Mutating a minibinder against an AIG2-like domain

The target was a gamma-glutamylcyclotransferase AIG2-like domain-containing protein from the Parcubacteria group, possibly just one domain of it: MSYFAYGSNMDVEQLKERFKKISDTKFLVVGVALLPKYSLKFNKKSKDGSGKANIVYDQKSEVEGIIFEMTDEQLKVLDDEEVGYHRENIAVNLQKQSTQVITYIADINNLCDGLFPTEKYLGRIKKGARDFKLSRSYQEKLNSFKTR

The starting binder had 69 residues: QREAVLLEIARRQSEDERRRIIEVLRERGIYVPDDAASNPKAFAAALSRFFERTGLEPSESTSNIRVVD

This is the structural model for those sequences.
Amino acid sequence: MSYFAYGSNMDVEQLKERFKKISDTKFLVVGVALLPKYSLKFNKKSKDGSGKANIVYDQKSEVEGIIFEMTDEQLKVLDDEEVGYHRENIAVNLQKQSTQVITYIADINNLCDGLFPTEKYLGRIKKGARDFKLSRSYQEKLNSFKTR
Amino acid sequence: QREAVLLEIARRQSEDERRRIIEVLRERGIYVPDDAASNPKAFAAALSRFFERTGLEPSESTSNIRVVD
């Protein structure tokens, strides 16, 4: 299954930690992908009152992320870790080619405006963006988000 | 064109990198011939089967495909 990560799962060390207790610990990094007409927001409410990453429609924006290829067992682990999210199929661009992948989108009942991510949480997203060499403009956008 | 991109990806990989990818591909039920680690053509064919199964198109964006373990 092809999985599009746009949040803290772009930090592969976090993914490795999440898979440590299952037999299928290996996964593939396929490449960088672009999600047009969506904006990255931190409007998913976490238990500690901070904002977690979500994507919302925005005709003027684009989200950058990573495609991983994962097993069903690995995705079941992610389902349990992504409390308050659900899986969706979404079309992302691998260069010029649109392809269907799965991603996690916040449940509508967990949306809350005016939240901020913790510095640690946003730091994982920034690390992934840096390590995978997401665009300079996207990394600058990530640096502009306020933290709590 | 697809075949040429896949062969370029295969040739960029070291033999050790190909072995790690092959292990994952075989675990996922993709046929990989015994000589694929040392044979970039055979490795590229195995990648072609992977990309066909996933519906992904090989390109410059996938040139750094790798295993995390």

The site centered on a target strand running from Phe27 to Val32, flanked by helix residues Val12, Lys16 and Phe132 and by Asp24, Lys26, Glu69, Leu94, Gln95 and Gln97. The binder met it with two helices, a loop and a short terminal strand. All structures and binding effects here were computed, and nothing was measured. Each mutant was built on and compared with the baseline, meaning the best design up to that point.

The first mutant was Arg66Gln/Asp69Asn. The binder's Arg66 had paired its backbone with target Val29 and packed against it, while Asp69 rested on target Lys26. The mutant was predicted to bind more weakly. Gln66 kept both Val29 contacts, but Asn69 only grazed the target's Lys16 and Lys26. Losing a negative charge near those lysines may have hurt, though either mutation could have been responsible.

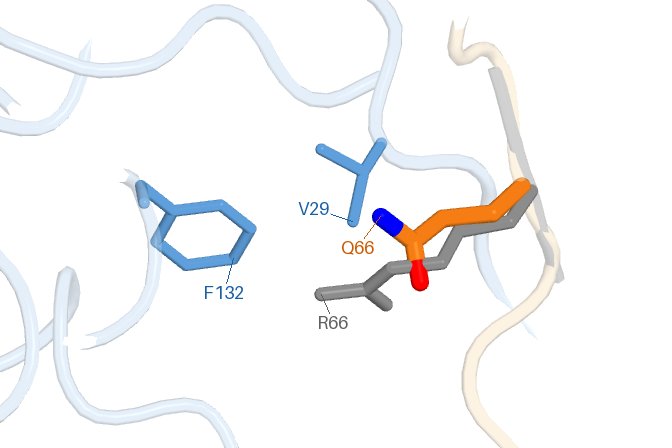
Arg66Gln beside target Val29 and Phe132, with the old side chain gray, the new one orange and target residues blue. Here and below, any dashes link polar atoms that lie close in one sampled model; the description keeps to bonds found in a majority of the models.

In Glu60Asn/Val68Phe, the binder's Glu60 had made a backbone hydrogen bond to target Gln95, and Val68 had packed on target Val12, Lys16 and Phe27. The pair was computed to be unfavorable. Asn60 had no stable contact, whereas Phe68 also reached target Val29 and Phe132. Contacts shifted elsewhere along the binder, so accommodating the ring may have cost more than it gained.

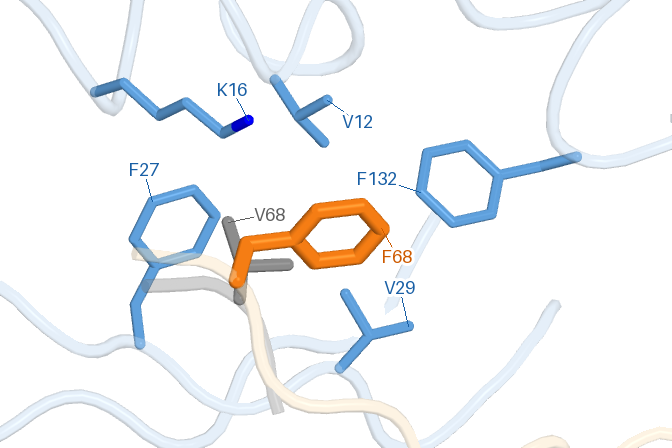
Val68Phe with target Val12, Lys16, Phe27, Val29 and Phe132.

Thr54Ser/Ile65Val removed a methyl group from each of two binder residues. Thr54 had packed on target Glu69, and Ile65 had brushed target Val29 and Val30. Predicted binding weakened. Val65 remained marginal and Ser54 hardly reached Glu69, suggesting that position 54 needed some bulk.

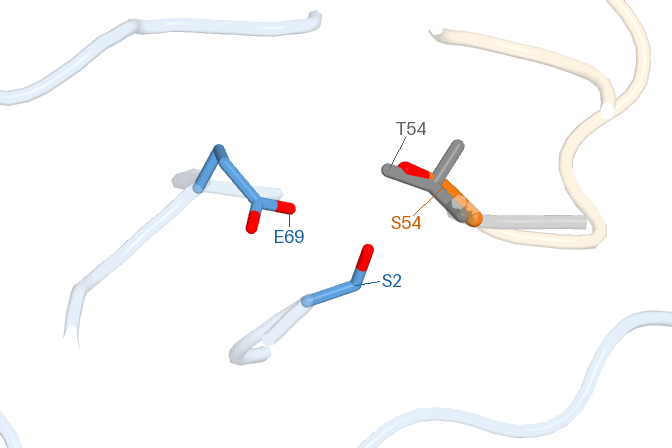
Thr54Ser near target Ser2 and Glu69.

Thr54Ile/Val67Asp changed the same threonine along with binder Val67, which had packed on target Leu28. This was computed to be strongly unfavorable, and no reliable bound structure emerged. A carboxylate against a leucine would be costly to strip of water, which made Asp67 the likelier culprit.

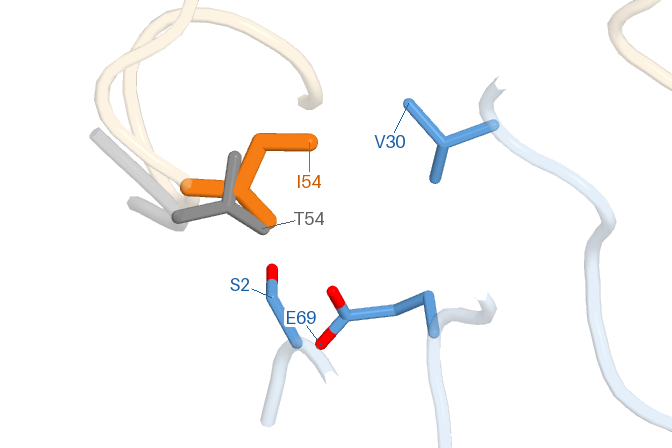
Thr54Ile with target Ser2, Val30 and Glu69.

Thr54Ile/Leu56Ile paired the replacement of that threonine with a change to binder loop residue Leu56, which had touched target Val30, Ile67, Leu94 and Thr99. It was predicted to bind more tightly and became the baseline. Ile54 packed on target Val30 as well as Glu69, while Ile56 gave up Val30 and kept its other partners. Swapping a hydroxyl for hydrocarbon plausibly suited this greasy patch, although the two mutations shared the credit. The result also pointed further toward Asp67 as the previous mutant's problem.

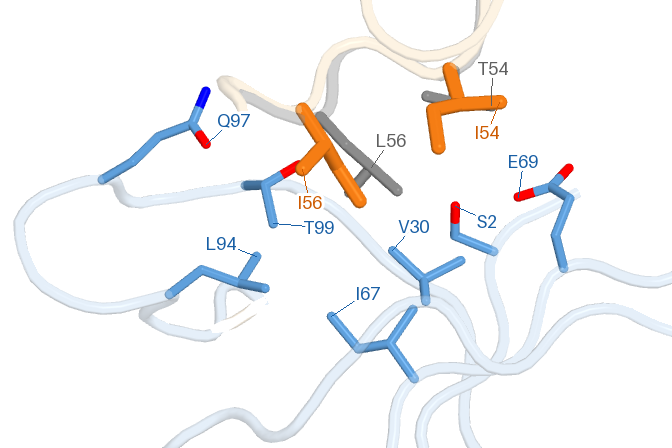
Thr54Ile/Leu56Ile with target Ser2, Val30, Ile67, Glu69, Leu94, Gln97 and Thr99.

Next came Ser59Val/Arg66Glu. The binder's Ser59 now only skimmed target Leu94 and Gln95, and Arg66 still lay along target Val29. The prediction was for much weaker binding. Val59 packed on both its neighbors and Glu66 kept the strand pairing, but binder Ser61 and Thr62 lost packing. Reversing the charge at 66, or putting a branched residue in the loop, may have disturbed the fit.

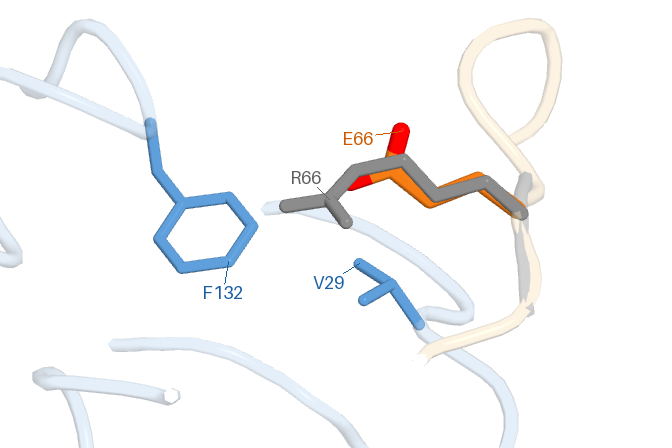
Arg66Glu beside target Val29 and Phe132.

Leu25Ile/Val67Tyr altered two binder residues near target Leu28, which Leu25 had touched lightly and Val67 had packed against. The combination was computed to be very unfavorable. Ile25 made no lasting contact, and Tyr67 lay on target Lys26 instead. The ring was perhaps too large for the space the valine had occupied.

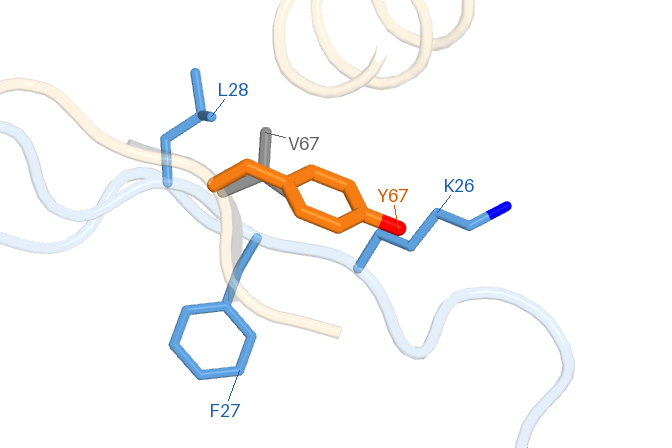
Val67Tyr with target Lys26, Phe27 and Leu28.

Ser61Phe/Asn64Asp changed the binder loop, where Ser61 had packed on target Leu94 and Asn64 had just reached target Val29. This mutant was predicted to bind far more weakly. Phe61 sat against target Gln95, Asp64 stayed peripheral, and binder Thr62 came off target Val30. A bulky ring may have displaced the loop, though the new negative charge could also have contributed.

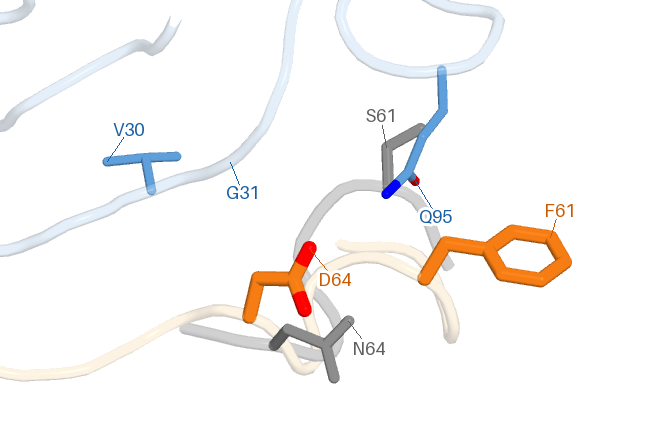
Ser61Phe/Asn64Asp near target Val30, Gly31 and Gln95, with the old binder laid onto the new pose.

Val24Trp was a single mutation in the binder's second helix, where the valine had packed on target Lys26 and Leu28. It was computed to be favorable and was carried forward. Trp24 kept both partners and extended to target Glu69. The binder also gained salt bridges from Glu27 to target Lys26 and from Arg28 to target Asp24, plus a backbone hydrogen bond from Ser61 to target Val32, while Val67 left target Leu28. The broad indole probably covered the leucine and the neighboring aliphatic stems better than valine could.

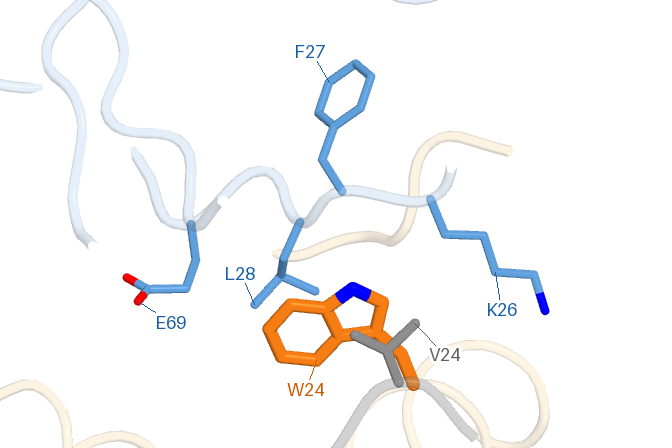
Val24Trp with target Lys26, Phe27, Leu28 and Glu69.

Gly55Gln/Arg66Ile followed. The binder's Gly55 had made a backbone hydrogen bond to target Gln97, and Arg66 now packed on target Phe132 as well as Val29. Much weaker binding was predicted. Gln55 merely grazed target Thr99, Ile66 fell short of Phe132, and the loop lost further hydrogen bonds to target Gln97 and Val32. Glycine may have allowed a turn that other residues adopt poorly, and the shorter reach at 66 offered a second explanation.

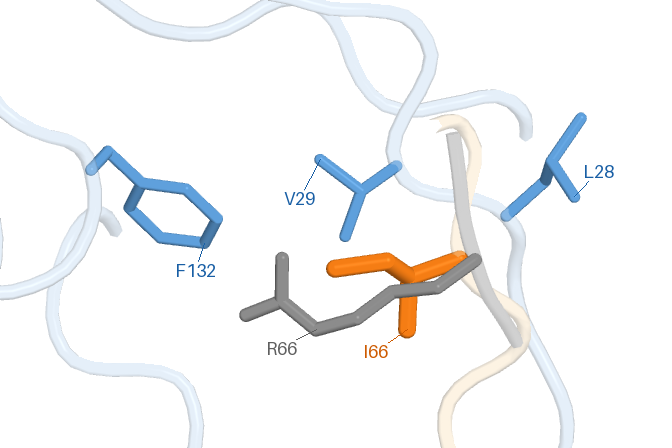
Arg66Ile with target Leu28, Val29 and Phe132.

Ser61Gly/Arg66Phe replaced the same arginine together with binder Ser61, which had packed on target Leu94 and hydrogen-bonded to the backbones of target Val32 and Gln95. These mutations were computed to be unfavorable. Phe66 preserved the arginine's contacts, but Gly61 made only glancing ones. Losing the serine's hydroxyl and adding flexibility probably loosened the loop, although the lost charge at 66 may also have mattered.

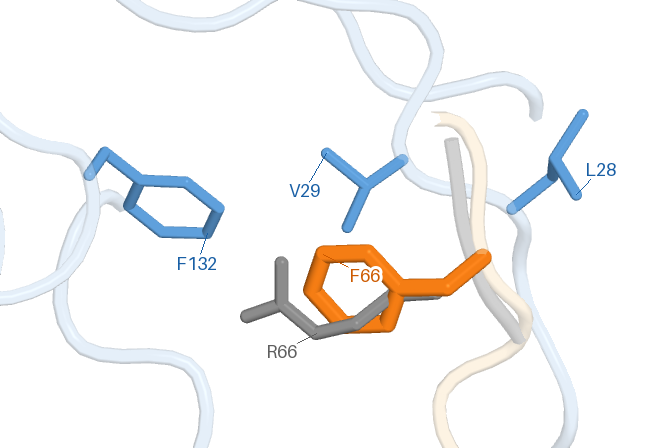
Arg66Phe with target Leu28, Val29 and Phe132.

Asn64Gln/Val68Ile lengthened two binder side chains by one carbon each. Asn64 had scarcely touched target Val29, while Val68 had sat among target Val12, Lys16 and Phe27, pairing its backbone with Phe27. Predicted binding tightened, making this the new baseline. Gln64 packed on target Phe132 and hydrogen-bonded to its backbone, and Ile68 added target Val29 to the valine's contacts. Both seemed to close small gaps, though their contributions were not separated.

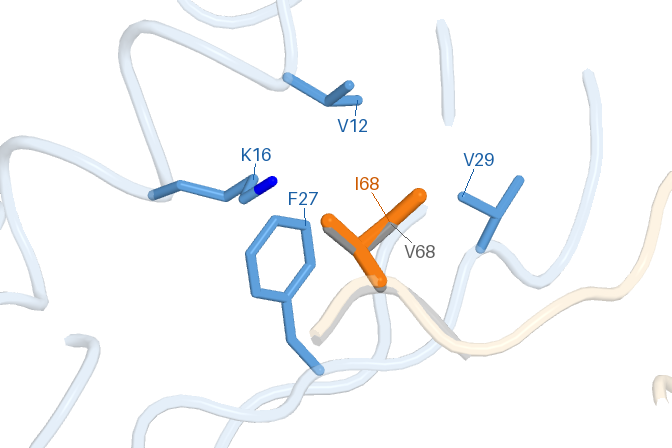
Val68Ile with target Val12, Lys16, Phe27 and Val29.

Gly55Ala/Asp69Met removed the binder glycine bonded to target Gln97 and the terminal aspartate, which had packed on target Lys26 and made a backbone hydrogen bond to target Lys16. The computed effect was strongly unfavorable. Ala55 bonded to target Thr99 instead, Met69 kept only Lys26, and binder Ile54 and Gln64 lost packing. As in earlier mutants, altering the turn or removing an acid near the lysines were both plausible causes.

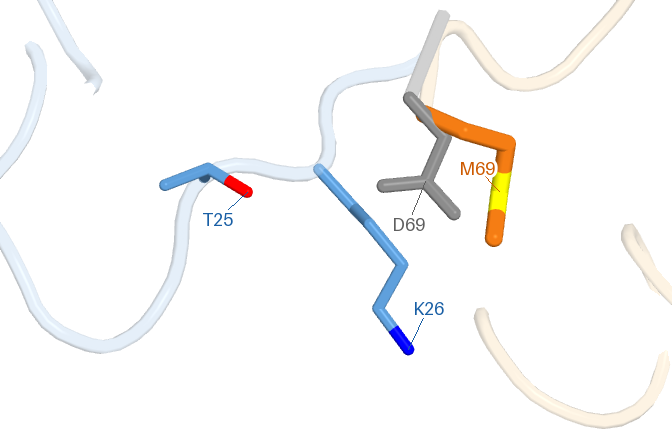
Asp69Met beside target Thr25 and Lys26.

Gln64Glu changed only the binder amide that had packed on target Phe132 and bonded to its backbone. It was predicted to bind much more weakly. Glu64 barely reached target Val29 and Lys133, and binder Ile68 lost target Val12. Glutamate has nearly the same shape as glutamine but cannot donate a hydrogen bond to a backbone carbonyl, which likely explained the drop. Nearby target Asp131 may also have repelled it.

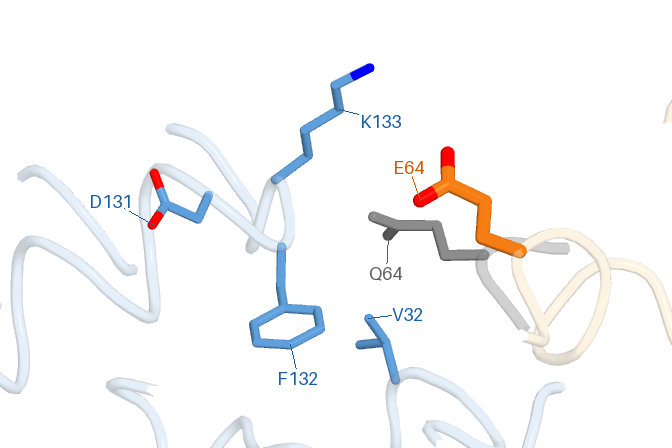
Gln64Glu with target Val32, Asp131, Phe132 and Lys133.

Glu23Pro/Phe50Trp involved both contacting helices of the binder. Glu23 had formed a salt bridge with target Lys26, and Phe50 had packed on target Leu28 and Glu69. The pair was computed to be highly unfavorable. Pro23 made no steady contact, and although Trp50 kept the same partners, binder Trp24 came off target Lys26 and Ile54 off target Val30. Proline may have distorted its helix, or the larger ring may have crowded its neighbors.

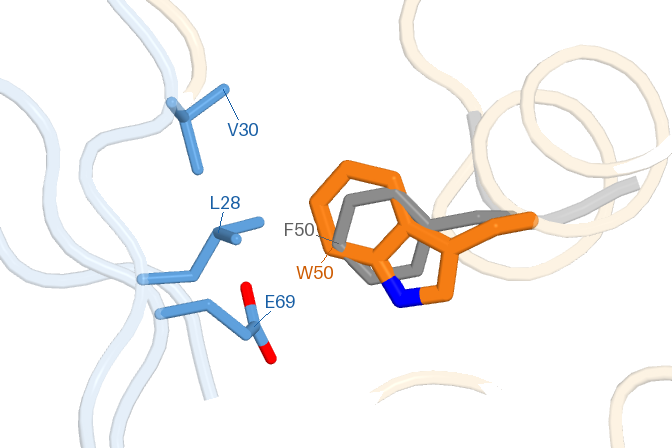
Phe50Trp with target Leu28, Val30 and Glu69.

In Glu27Pro/Glu57Asp, the binder's Glu27 had bridged to target Lys26 while lying near the like charge of target Asp24, and Glu57 had made a backbone hydrogen bond to target Gln97. Predicted binding was essentially unchanged, and the baseline was kept. Asp57 retained the bond and packed on Gln97, while Pro27 lost contact and binder Glu23 also lost its bridge to Lys26. These salt bridges may have been worth little, or relief of the repulsion may have offset their loss.

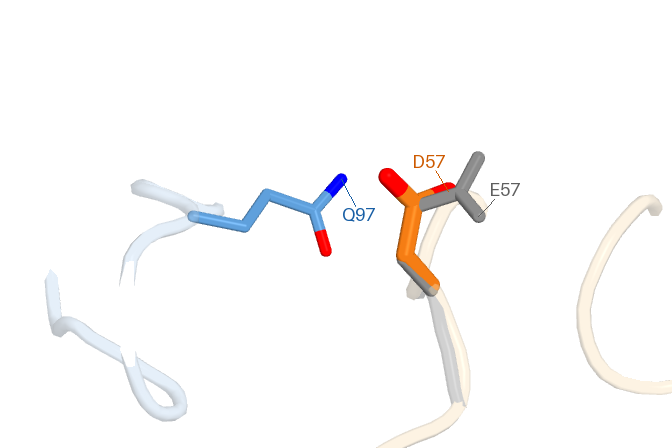
Glu57Asp beside target Gln97.

Arg66Ile/Val67Phe changed adjacent residues of the binder strand. Arg66 had lain against target Val29 and Phe132, and Val67 now against target Lys26. Binding was predicted to be far weaker, with no trustworthy complex to inspect. Both Ile66 and an aromatic residue at 67 had appeared in poorly faring mutants before, so either could have disrupted the strand's fit.

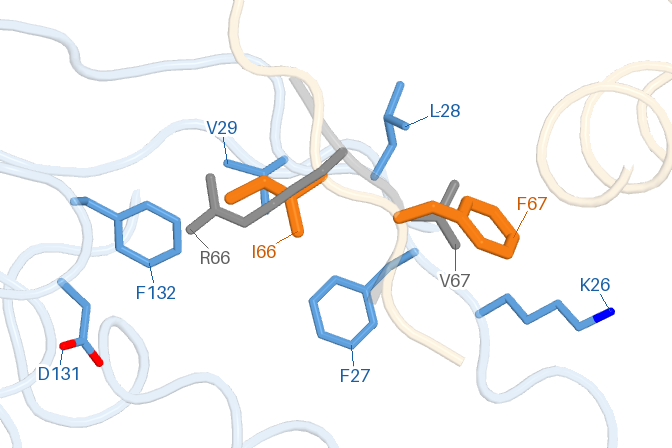
Arg66Ile/Val67Phe with target Lys26, Phe27, Leu28, Val29, Asp131 and Phe132.

Glu60Thr replaced a binder loop residue that by now only brushed target Gln95. The mutation was computed to be unfavorable. Thr60 had no steady contact, binder Gly55 lost its bond to target Gln97, and packing shifted around binder positions 50 to 56. Direct contacts at 60 explained little, so an effect on loop shape seemed more likely.

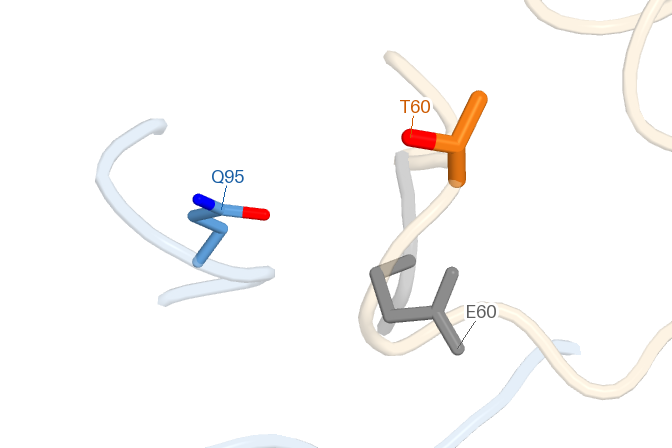
Glu60Thr beside target Gln95.

The best design carried Val24Trp/Thr54Ile/Leu56Ile/Asn64Gln/Val68Ile. It had a confidently modelled interface and was predicted to bind far more tightly than the start: QREAVLLEIARRQSEDERRRIIEWLRERGIYVPDDAASNPKAFAAALSRFFERIGIEPSESTSQIRVID

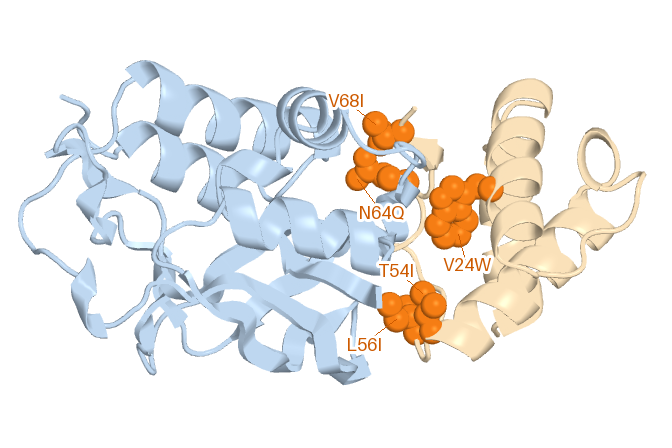
The final complex, with the target pale blue, the binder pale orange and side chains that differ from the start as orange spheres.

Overall, the predictions favored a binder whose residues 66 and 68 paired their backbones with target Val29 and Phe27, with well-fitted hydrophobic side chains around them. That meant tryptophan at binder position 24 and phenylalanine at 50 over target Leu28, isoleucine at 54 on target Val30, and isoleucine at 68 among target Val12, Lys16, Phe27 and Val29. Ile56 came along with Ile54 but had no steady contact in the final model. On the polar side, they favored a neutral hydrogen-bond donor, glutamine, at binder position 64 against target Phe132, and a loop retaining Gly55, Glu60 and Ser61.

The clearest things to avoid were an acid at binder position 64 and threonine at 60, each tested alone. Paired mutations argued less directly against acidic or aromatic residues at 67, a ring at 61 or 68, and any of the tested replacements for the binder's Gly55, Arg66 or Asp69. The salt bridges to target Lys26 appeared more dispensable.